Designing a minibinder against L-threonylcarbamoyladenylate synthase

The target is L-threonylcarbamoyladenylate synthase, a tRNA-modification enzyme, from the PVC group of bacteria.

Target sequence, possibly one domain of the protein: MSVPVISILAAPDFEHQVGRAAEALGQGKLVVLPTETVYGAAGVLTQPASLQQLRSLRGSAADAPFTIHLATPEAARQYTGDLSDLGNRMLKKLWPGPVGLVFDVPAERRAAVSRELGVAEPDLYGTDGSITLRCPDEVVAQAVLGKVAGPVALTAVGGASSQSPAAGLASDLDGRVALILDAGPTRYHQPSTIIRVNGDGYQIVRKGVYDERIIERLLRTTILFVCSGNTCRSPMAEAIARHLLADASGVADADLDKKGISVLSAGAFASPGMRATPQGVEAVRAMGADLTQHRSRQLTPELIHQADAIFTMGRGHAMAALSMVPSAKQKVTTLDPTGDIEDPIGGSLELYRDLAGELRRLIENRLKERDLLPERRP

The site combines loops with parts of helices, and a 68-residue minibinder lays two helices across it.

Starting binder sequence: DIEKDIRAFIRALELLYKFYYPEWKEKKREGKPEHKEDIKTQKQALKDYIMFIRFFKRLLKYVIRQSQ

The two are predicted to dock like this:
Amino acid sequence: MSVPVISILAAPDFEHQVGRAAEALGQGKLVVLPTETVYGAAGVLTQPASLQQLRSLRGSAADAPFTIHLATPEAARQYTGDLSDLGNRMLKKLWPGPVGLVFDVPAERRAAVSRELGVAEPDLYGTDGSITLRCPDEVVAQAVLGKVAGPVALTAVGGASSQSPAAGLASDLDGRVALILDAGPTRYHQPSTIIRVNGDGYQIVRKGVYDERIIERLLRTTILFVCSGNTCRSPMAEAIARHLLADASGVADADLDKKGISVLSAGAFASPGMRATPQGVEAVRAMGADLTQHRSRQLTPELIHQADAIFTMGRGHAMAALSMVPSAKQKVTTLDPTGDIEDPIGGSLELYRDLAGELRRLIENRLKERDLLPERRP
Amino acid sequence: DIEKDIRAFIRALELLYKFYYPEWKEKKREGKPEHKEDIKTQKQALKDYIMFIRFFKRLLKYVIRQSQ
């Protein structure tokens, strides 16, 4: 008897094949799903047969906790309850993605989840009371997980490398799984990164697709200022904001990123590599800010997605950002709530100094509103 | 109002061009080695500003025709 292998991306009815996989899972059978990292055999932990088969596939690692795979990042809270600010930020910034997150869960919550789901605590939680969760960034896995009730565990199959994963998997797994969904080679061809979250800190438990440098970059709070050419208004705003935040954090401007904050600027129609205007450089120098190393940047969808808050010099710039990424509406705001900030280009140094003062005041207000600066300073 | 926004973009690009063109021209004439990279980037920026202006002027003309 050969395991059915479905080339899901070429299938005439994607939704039907997803439903077929979800039905098999609901019957206590295993299904091989793609993820962006590796293929895994999936089973529902409310089904004793599935749990036994998953442990058999893991062999010597049979007693290790499973990684529970989630259809959405928000589903994590069913298992963990309320999360710390860092925990919530990791859900937002790292998921969906090639990252498993390990959370400590209080004993009463573990007991309640175990009773609610009908799954023994040792099958969900490690001996230390932790749970490992992941929301994968893979369209087939997301679709199947969205149709299955109960906790779904995956265990890796086919090793870390595979040129022809479906063909090799079918031979190795004959009689052990009901179905293989083949979406071709995985995006990363590497194991997931595993991170343990402890209150306001974290530790990389297993290096994978993301290393520490990538994790730190993804987790940074990013403030983005936007104007037209990125040579006057938005570079001045960037330098002023960086200085205010660095000063409040007790570090030099160049070290602000070490405090988990990134400040950037871009232009809606900029030519890359231009210096800031000399008048702008001089005007912000008087405030202790340094703009001498600025090089102009073109606004991109990637920058918009990276930002936590986007402050535009005018309404037109806000519209330009939203035309690129409509889903960014809640984080795009004009810096001045009362109107557009006029371009000082071609003006006197005094005009630039007046603008720098106005920008400082506006930026302080916006940063306080977002709890990035204290309301009162010593 | 899309017409107002397009006009504002064109004006912003024209101001950028008017500011950088004489600066680039003077740096090019002086030929100082420390200005070599700036001359190159400013030349490209001036070309880009003209390209954006042309694009927005065509877009404005289309939008005006559609609103008749």
């Amino acid at each position: 008897m050969s395991v059915p292998v479905i080339s899901i991306l070429a299938a005439p009815d994607f939704e039907h094949q997803v439903g077929r996989a979800a039905e098999a899972l609901g019957q206590g059978k295993l299904v091989v799903l793609p993820t962006e990292t590796v293929y895994g055999a999936a089973g529902v932990l409310t089904q004793p047969a599935s749990l036994q088969q998953l442990r058999s596939l893991r062999g010597s690692a049979a007693d290790a906790p499973f990684t529970i795979h989630l259809a959405t990042p928000e589903a994590a809270r069913q298992y963990t309850g309320d999360l710390s600010d860092l925990g919530n930020r990791m859900l937002k910034k790292l998921w969906p993605g090639p990252v498993g997150l390990v959370f400590d869960v209080p004993a009463e919550r573990r007991a309640a989840v175990s009773r609610e789901l009908g799954v023994a605590e040792p099958d969900l939680y490690g001996t230390d009371g932790s749970i490992t969760l992941r929301c994968p960034d893979e369209v087939v896995a997301q679709a199947v997980l969205g149709k299955v009730a109960g906790p779904v565990a995956l265990t890796a199959v086919g090793g870390a490398s595979s040129q022809s994963p479906a063909a090799g998997l079918a031979s190795d797994l004959d009689g052990r799984v009901a179905l293989i969904l083949d979406a071709g080679p995985t995006r990363y061809h590497q194991p997931s990164t595993i991170i343990r979250v402890n209150g306001d800190g974290y530790q990389i438990v297993r290096k994978g697709v993301y290393d520490e440098r990538i994790i730190e970059r993804l987790l940074r709070t990013t403030i983005l200022f936007v104007c037209s050419g990125n040579t006057c208004r938005s570079p001045m705003a960037e330098a002023i904001a960086r200085h205010l935040l660095a000063d409040a954090s007790g570090v030099a401007d160049a070290d602000l990123d070490k405090k988990g904050i990134s400040v950037l600027s871009a232009g809606a129609f900029a030519s890359p590599g231009m210096r800031a205007t000399p008048q702008g450089v001089e005007a912000v120098r008087a405030m202790g800010a340094d703009l001498t190393q600025h090089r102009s940047r073109q606004l991109t969808p990637e920058l918009i997605h990276q930002a936590d808050a986007i402050f535009t010099m005018g309404r037109g710039h806000a519209m330009a950002a939203l035309s690129m990424v409509p889903s960014a509406k809640q984080k795009v705001t004009t810096l001045d709530p009362t109107g557009d900030i006029e371009d000082p280009i071609g003006g006197s140094l005094e005009l630039y100094r007046d603008l720098a003062g106005e920008l400082r005041r506006l930026i302080e207000n916006r940063l306080k509103e977002r709890d990035l600066l204290p309301e009162r300073r010593p | 109002d899309i017409e107002k926004d397009i006009r504002a973009f064109i004006r912003a690009l024209e101001l950028l061009y008017k500011f950088y063109y004489p600066e680039w021209k003077e740096k090019k004439r002086e030929g100082k080695p420390e200005h070599k990279e700036d001359i190159k980037t400013q030349k490209q920026a001036l070309k880009d500003y003209i390209m954006f202006i042309r694009f927005f002027k065509r877009l404005l003309k289309y939008v005006i025709r559609q609103s008749q």

Binder positions run from 1 to 68, and every residue numbered above 200 belongs to the target. Initially, the binder's F9, L13, F52 and F56 surround the target's F269, while Y20, Q42 and A45 meet M274. Everything said here about binding, structures and outcomes alike, comes from computed predictions rather than measurements. Each candidate is compared with the baseline, the best design so far.

1. Problem: What does F19N+D38E, one substitution in each helix, do to the starting design? Solution: The modelled interface deteriorates. In the baseline, F19 rests on T277, I345 and G346, and D38 forms a salt bridge with R275. The candidate cannot be placed reliably. Losing the aromatic ring is a plausible cause, but the longer acid may also contribute.

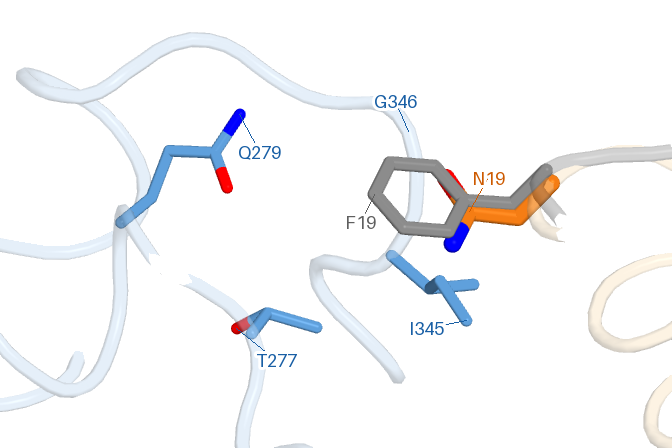
F19N beside target T277, I345 and G346, with the old side chain gray, the new one orange and target residues blue. The close-ups each come from a single predicted structure, whose polar contacts are dashed; the text follows the consensus of the predictions, so the two can differ.

2. Problem: How does Y20W, a larger ring in helix 1, fare? Solution: The modelled interface holds steady. Tyrosine lies against T231 and M274 and hydrogen-bonds to T231. Tryptophan gives up the bond but also reaches A276 and T277, so broader packing may compensate. The baseline keeps Y20.

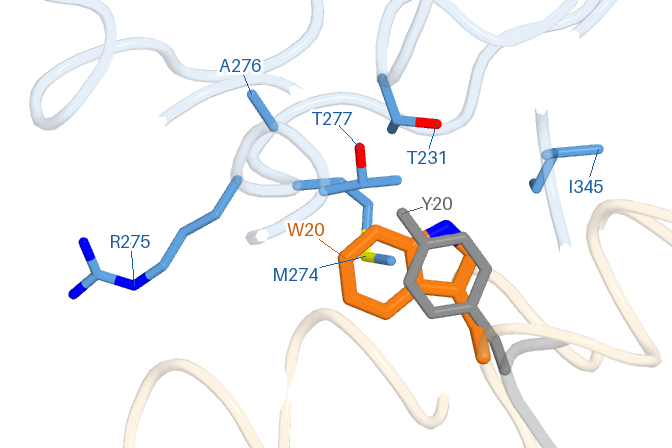
Y20W with target T231, M274, A276 and T277.

3. Problem: What follows from Y20F+F56E? Solution: The modelled interface deteriorates sharply, and no dependable pose emerges. Y20 loses the hydroxyl that bonds to T231, while F56, which meets F269 from helix 2, becomes an acid. A charge probably suits that nonpolar neighbour poorly, although this pair cannot apportion the damage.

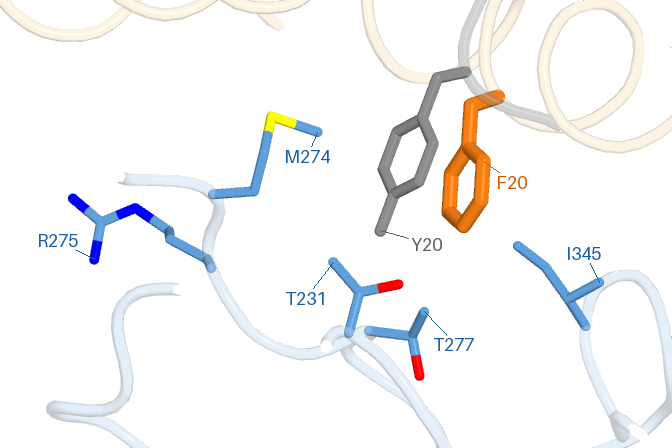
Y20F laid onto the baseline pose, near target T231, M274 and T277.

4. Problem: Does T41Y in helix 2 make a difference? Solution: The modelled interface is essentially unchanged. Threonine only grazes G273 and M274, whereas tyrosine settles against G273, and D38 gains a salt bridge with R295. Added contacts need not bring an advantage, and T41 stays.

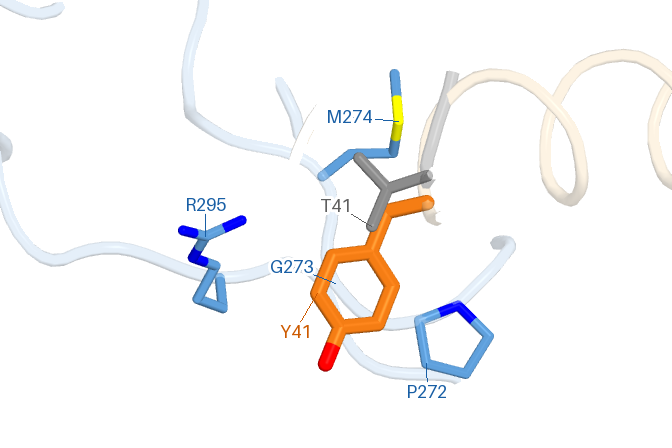
T41Y with target G273, M274 and R295.

5. Problem: What about Y20F alone? Solution: The modelled interface deteriorates, leaving the binder's placement uncertain. Only the hydroxyl that bonds to T231 is removed. Since tryptophan manages without that bond, the position seems to need either a polar anchor or a broader ring.

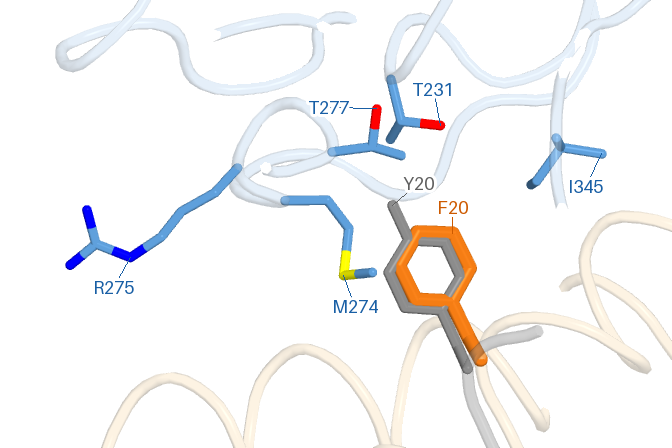
Y20F with target T231, M274 and T277.

6. Problem: What happens when L13A shortens a side chain in helix 1? Solution: The modelled interface improves greatly. Alanine still touches F269, as leucine does, while D5 gains contact with G316 and F52 with A270. The smaller residue probably relieves crowding and lets both helices settle closer. This candidate becomes the baseline.

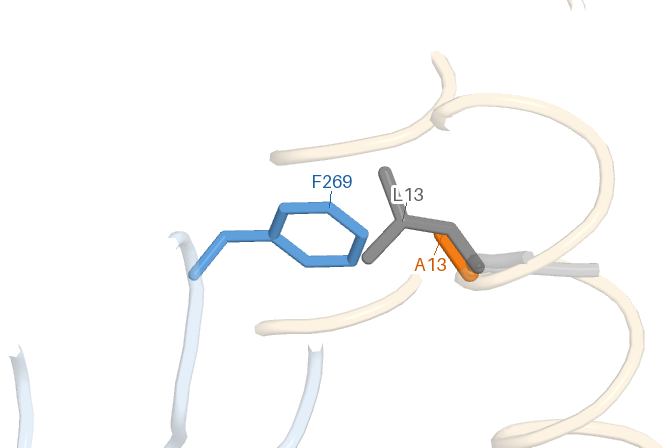
L13A beside target F269.

7. Problem: How does this baseline respond to Y20H+F52H? Solution: Its modelled interface deteriorates. H20 keeps M274 but loses both the bond and the packing with T231. H52 keeps F269 but loses A270, and D5 leaves G316. These smaller, more polar rings appear to cover the site less well, though their separate effects are unknown.

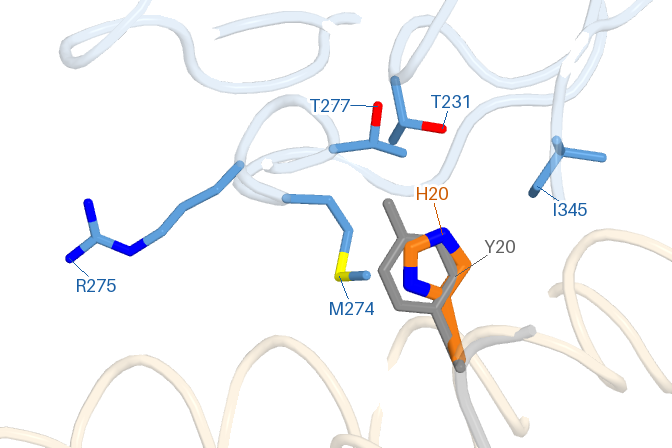
Y20H with target T231, M274 and T277.

8. Problem: What does Y20W do with A13 in place? Solution: Again the modelled interface stays level. Tryptophan makes the same exchange, giving up the T231 hydrogen bond for packing against A276 and T277. Tyrosine is retained.

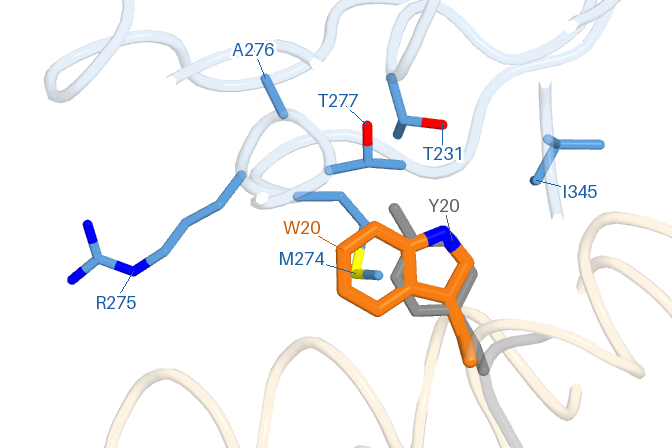
Y20W among target T231, M274, A276 and T277.

9. Problem: Where does F19Y+F52K lead? Solution: The modelled interface deteriorates. Y19 preserves the contacts with T277, I345 and G346, but K52 reaches F269 without A270. Suspicion falls on replacing a ring with a flexible, charged chain beside F269, although neither substitution is tested alone.

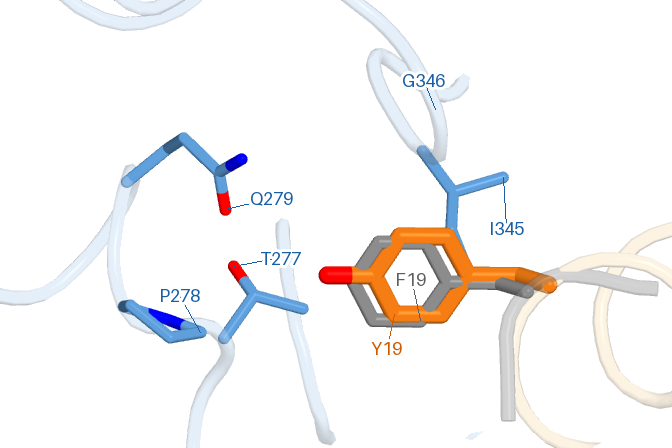
F19Y with target T277, I345 and G346.

10. Problem: What is the effect of F9V+L15V, both in helix 1? Solution: The modelled interface deteriorates severely. F9 spans F269, G316 and H317, whereas V9 reaches only F269. L15 leans on I345, which V15 merely brushes. The contacts gained with L13A also disappear. Valine's short reach and weaker preference for helices could matter at either position.

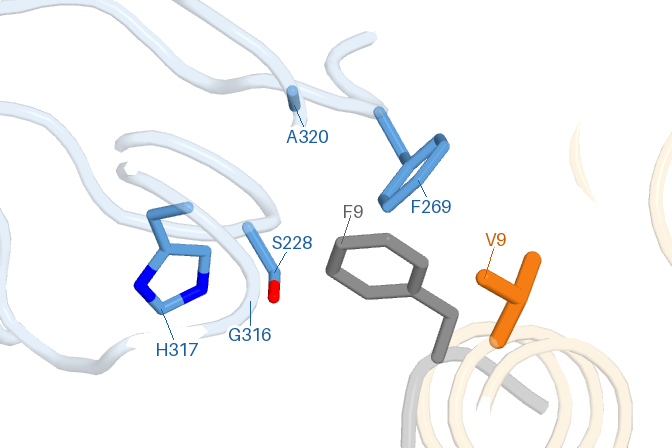
F9V with target F269, G316 and H317.

11. Problem: What comes of D5I, near the start of helix 1? Solution: The modelled interface improves. In the baseline, aspartate rests only on G316, while isoleucine covers both G316 and M319. A hydrocarbon side chain is presumably a better partner for methionine. I5 joins A13 in the baseline.

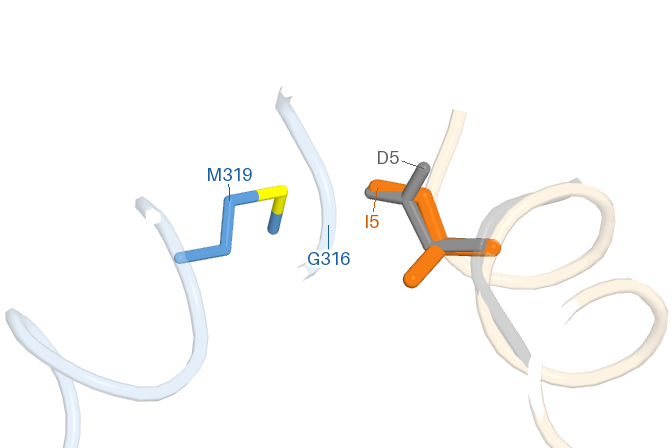
D5I beside target G316 and M319.

12. Problem: How does D48E+F56M in helix 2 compare? Solution: Here the modelled interface deteriorates. E48 preserves aspartate's hydrogen bond to S271, but M56 makes no lasting contact where F56 meets F269, and F52 loses A270. Helix 1 gains some packing on A268 and F269, evidently too little. The missing ring is the likelier cause, though it is not isolated.

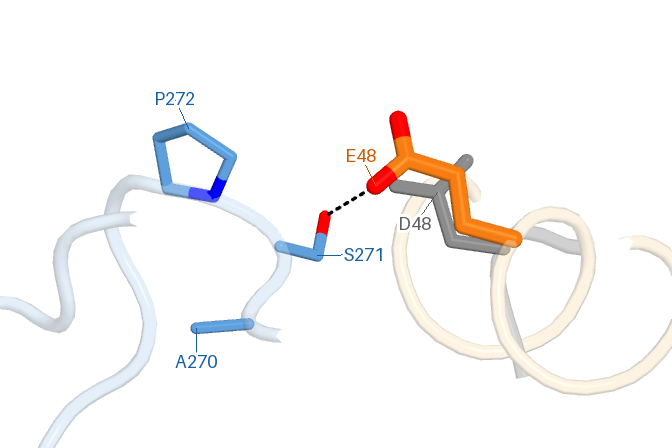
D48E with target A270, S271 and P272.

13. Problem: What does A12D+E30L, adding one acid and removing another in helix 1, produce? Solution: The modelled interface improves. A12 touches F269, whereas D12 hydrogen-bonds to S228 and forms a salt bridge with R233, despite the like charge of nearby D343. Position 30 has no consistent target contact before or after. The new polar pairing offers an explanation, but E30L might act through the binder's own helix. Both enter the baseline.

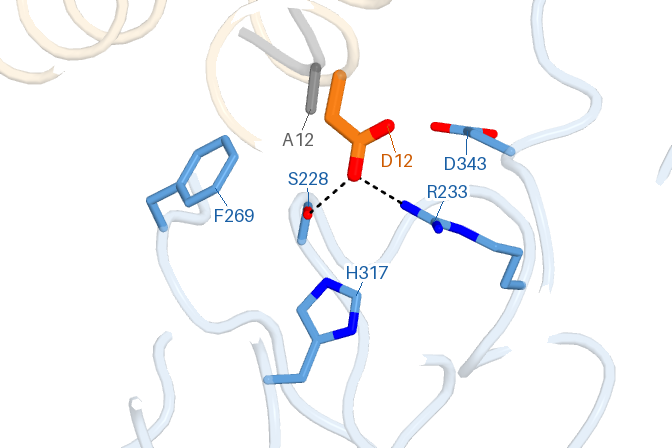
A12D with target S228, R233 and D343.

14. Problem: How does L16G+F19Y play out? Solution: The modelled interface remains much the same. L16 only skims G229, T231 and I345, so glycine may have little to lose. Y19 keeps T277 and I345 and adds G346, while F9 loses H317 and A13 loses F269. Gains and losses may cancel, and neither substitution is kept.

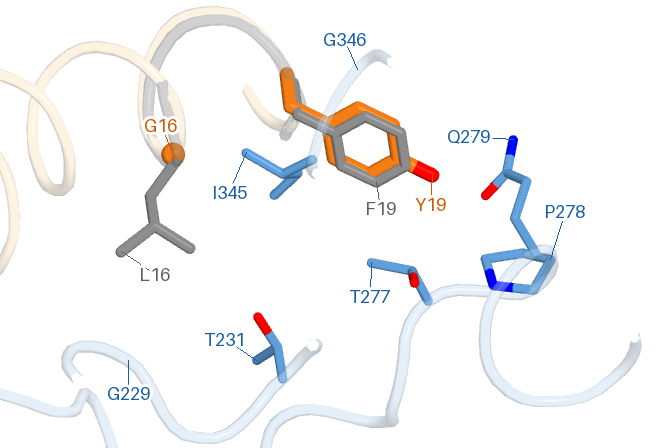
L16G+F19Y with target G229, T231, T277, I345 and G346.

15. Problem: What results from R11M+A45E? Solution: The modelled interface deteriorates steeply, with no trustworthy placement of the binder. In the baseline, R11 lightly touches E342, and A45 in helix 2 sits against M274. Glutamate may crowd that methionine, and removing arginine may cost some electrostatic attraction, but neither idea can be checked without a pose.

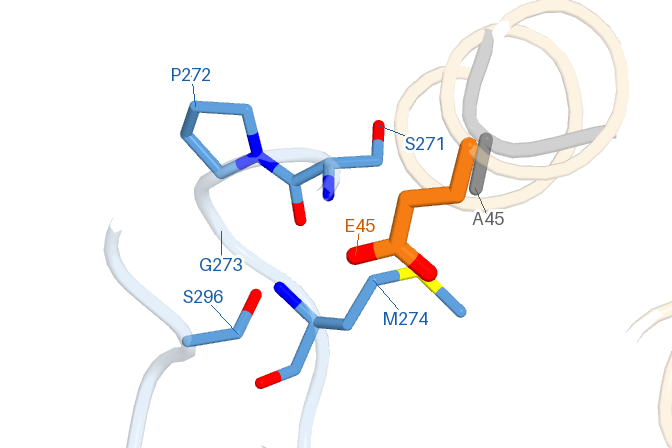
A45E laid onto the baseline pose, near target S271, G273 and M274.

16. Problem: What does I5M+A13V do in helix 1? Solution: The modelled interface deteriorates. M5 retains G316 and M319, but V13 hardly reaches F269 and F9 loses H317, even as Y20 regains its bond to T231. Valine, like leucine, may be too bulky for close seating, although methionine could share the blame.

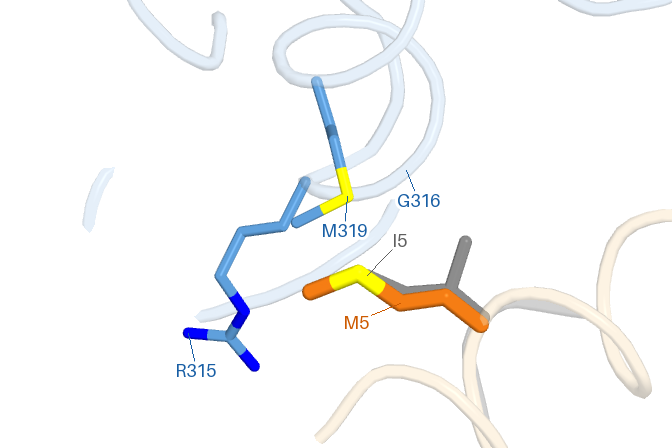
I5M with target R315, G316 and M319.

The best design overall is candidate 13, carrying D5I+A12D+L13A+E30L. Its modelled interface improves greatly on the start and is predicted with confidence.

Final binder sequence: DIEKIIRAFIRDAELLYKFYYPEWKEKKRLGKPEHKEDIKTQKQALKDYIMFIRFFKRLLKYVIRQSQ

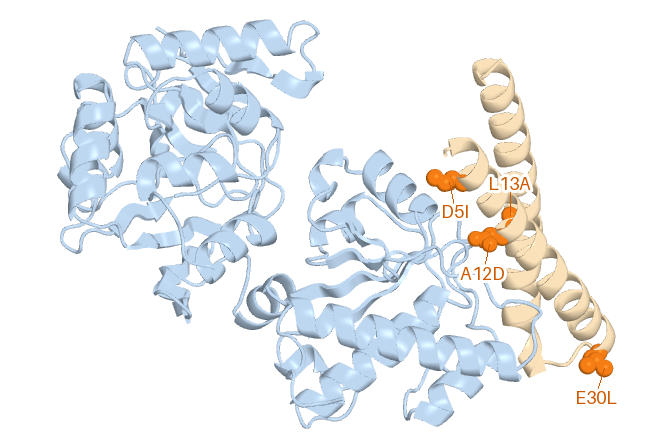
The whole final complex, with the target pale blue, the binder pale orange and side chains that differ from the start as orange spheres.

What does this target want from a binder? The predictions favor aromatic rings at binder positions 9, 52 and 56 around the target's F269, with a small alanine at 13. They favor isoleucine at 5 against M319 and, in company with L30, aspartate at 12 facing S228 and R233. Position 20 takes tyrosine or tryptophan against T231 and M274. The preferred design also keeps L15 and an aromatic residue at 19 on I345, Q42 and A45 on M274, and the acids D38 and D48 paired with R275 and S271, respectively.

The predictions argue directly against leucine at 13 and phenylalanine at 20. Less certainly, because these substitutions come in pairs, they discourage shrinking 9, 15 or 19, removing the rings at 52 or 56, and placing a charge at 45.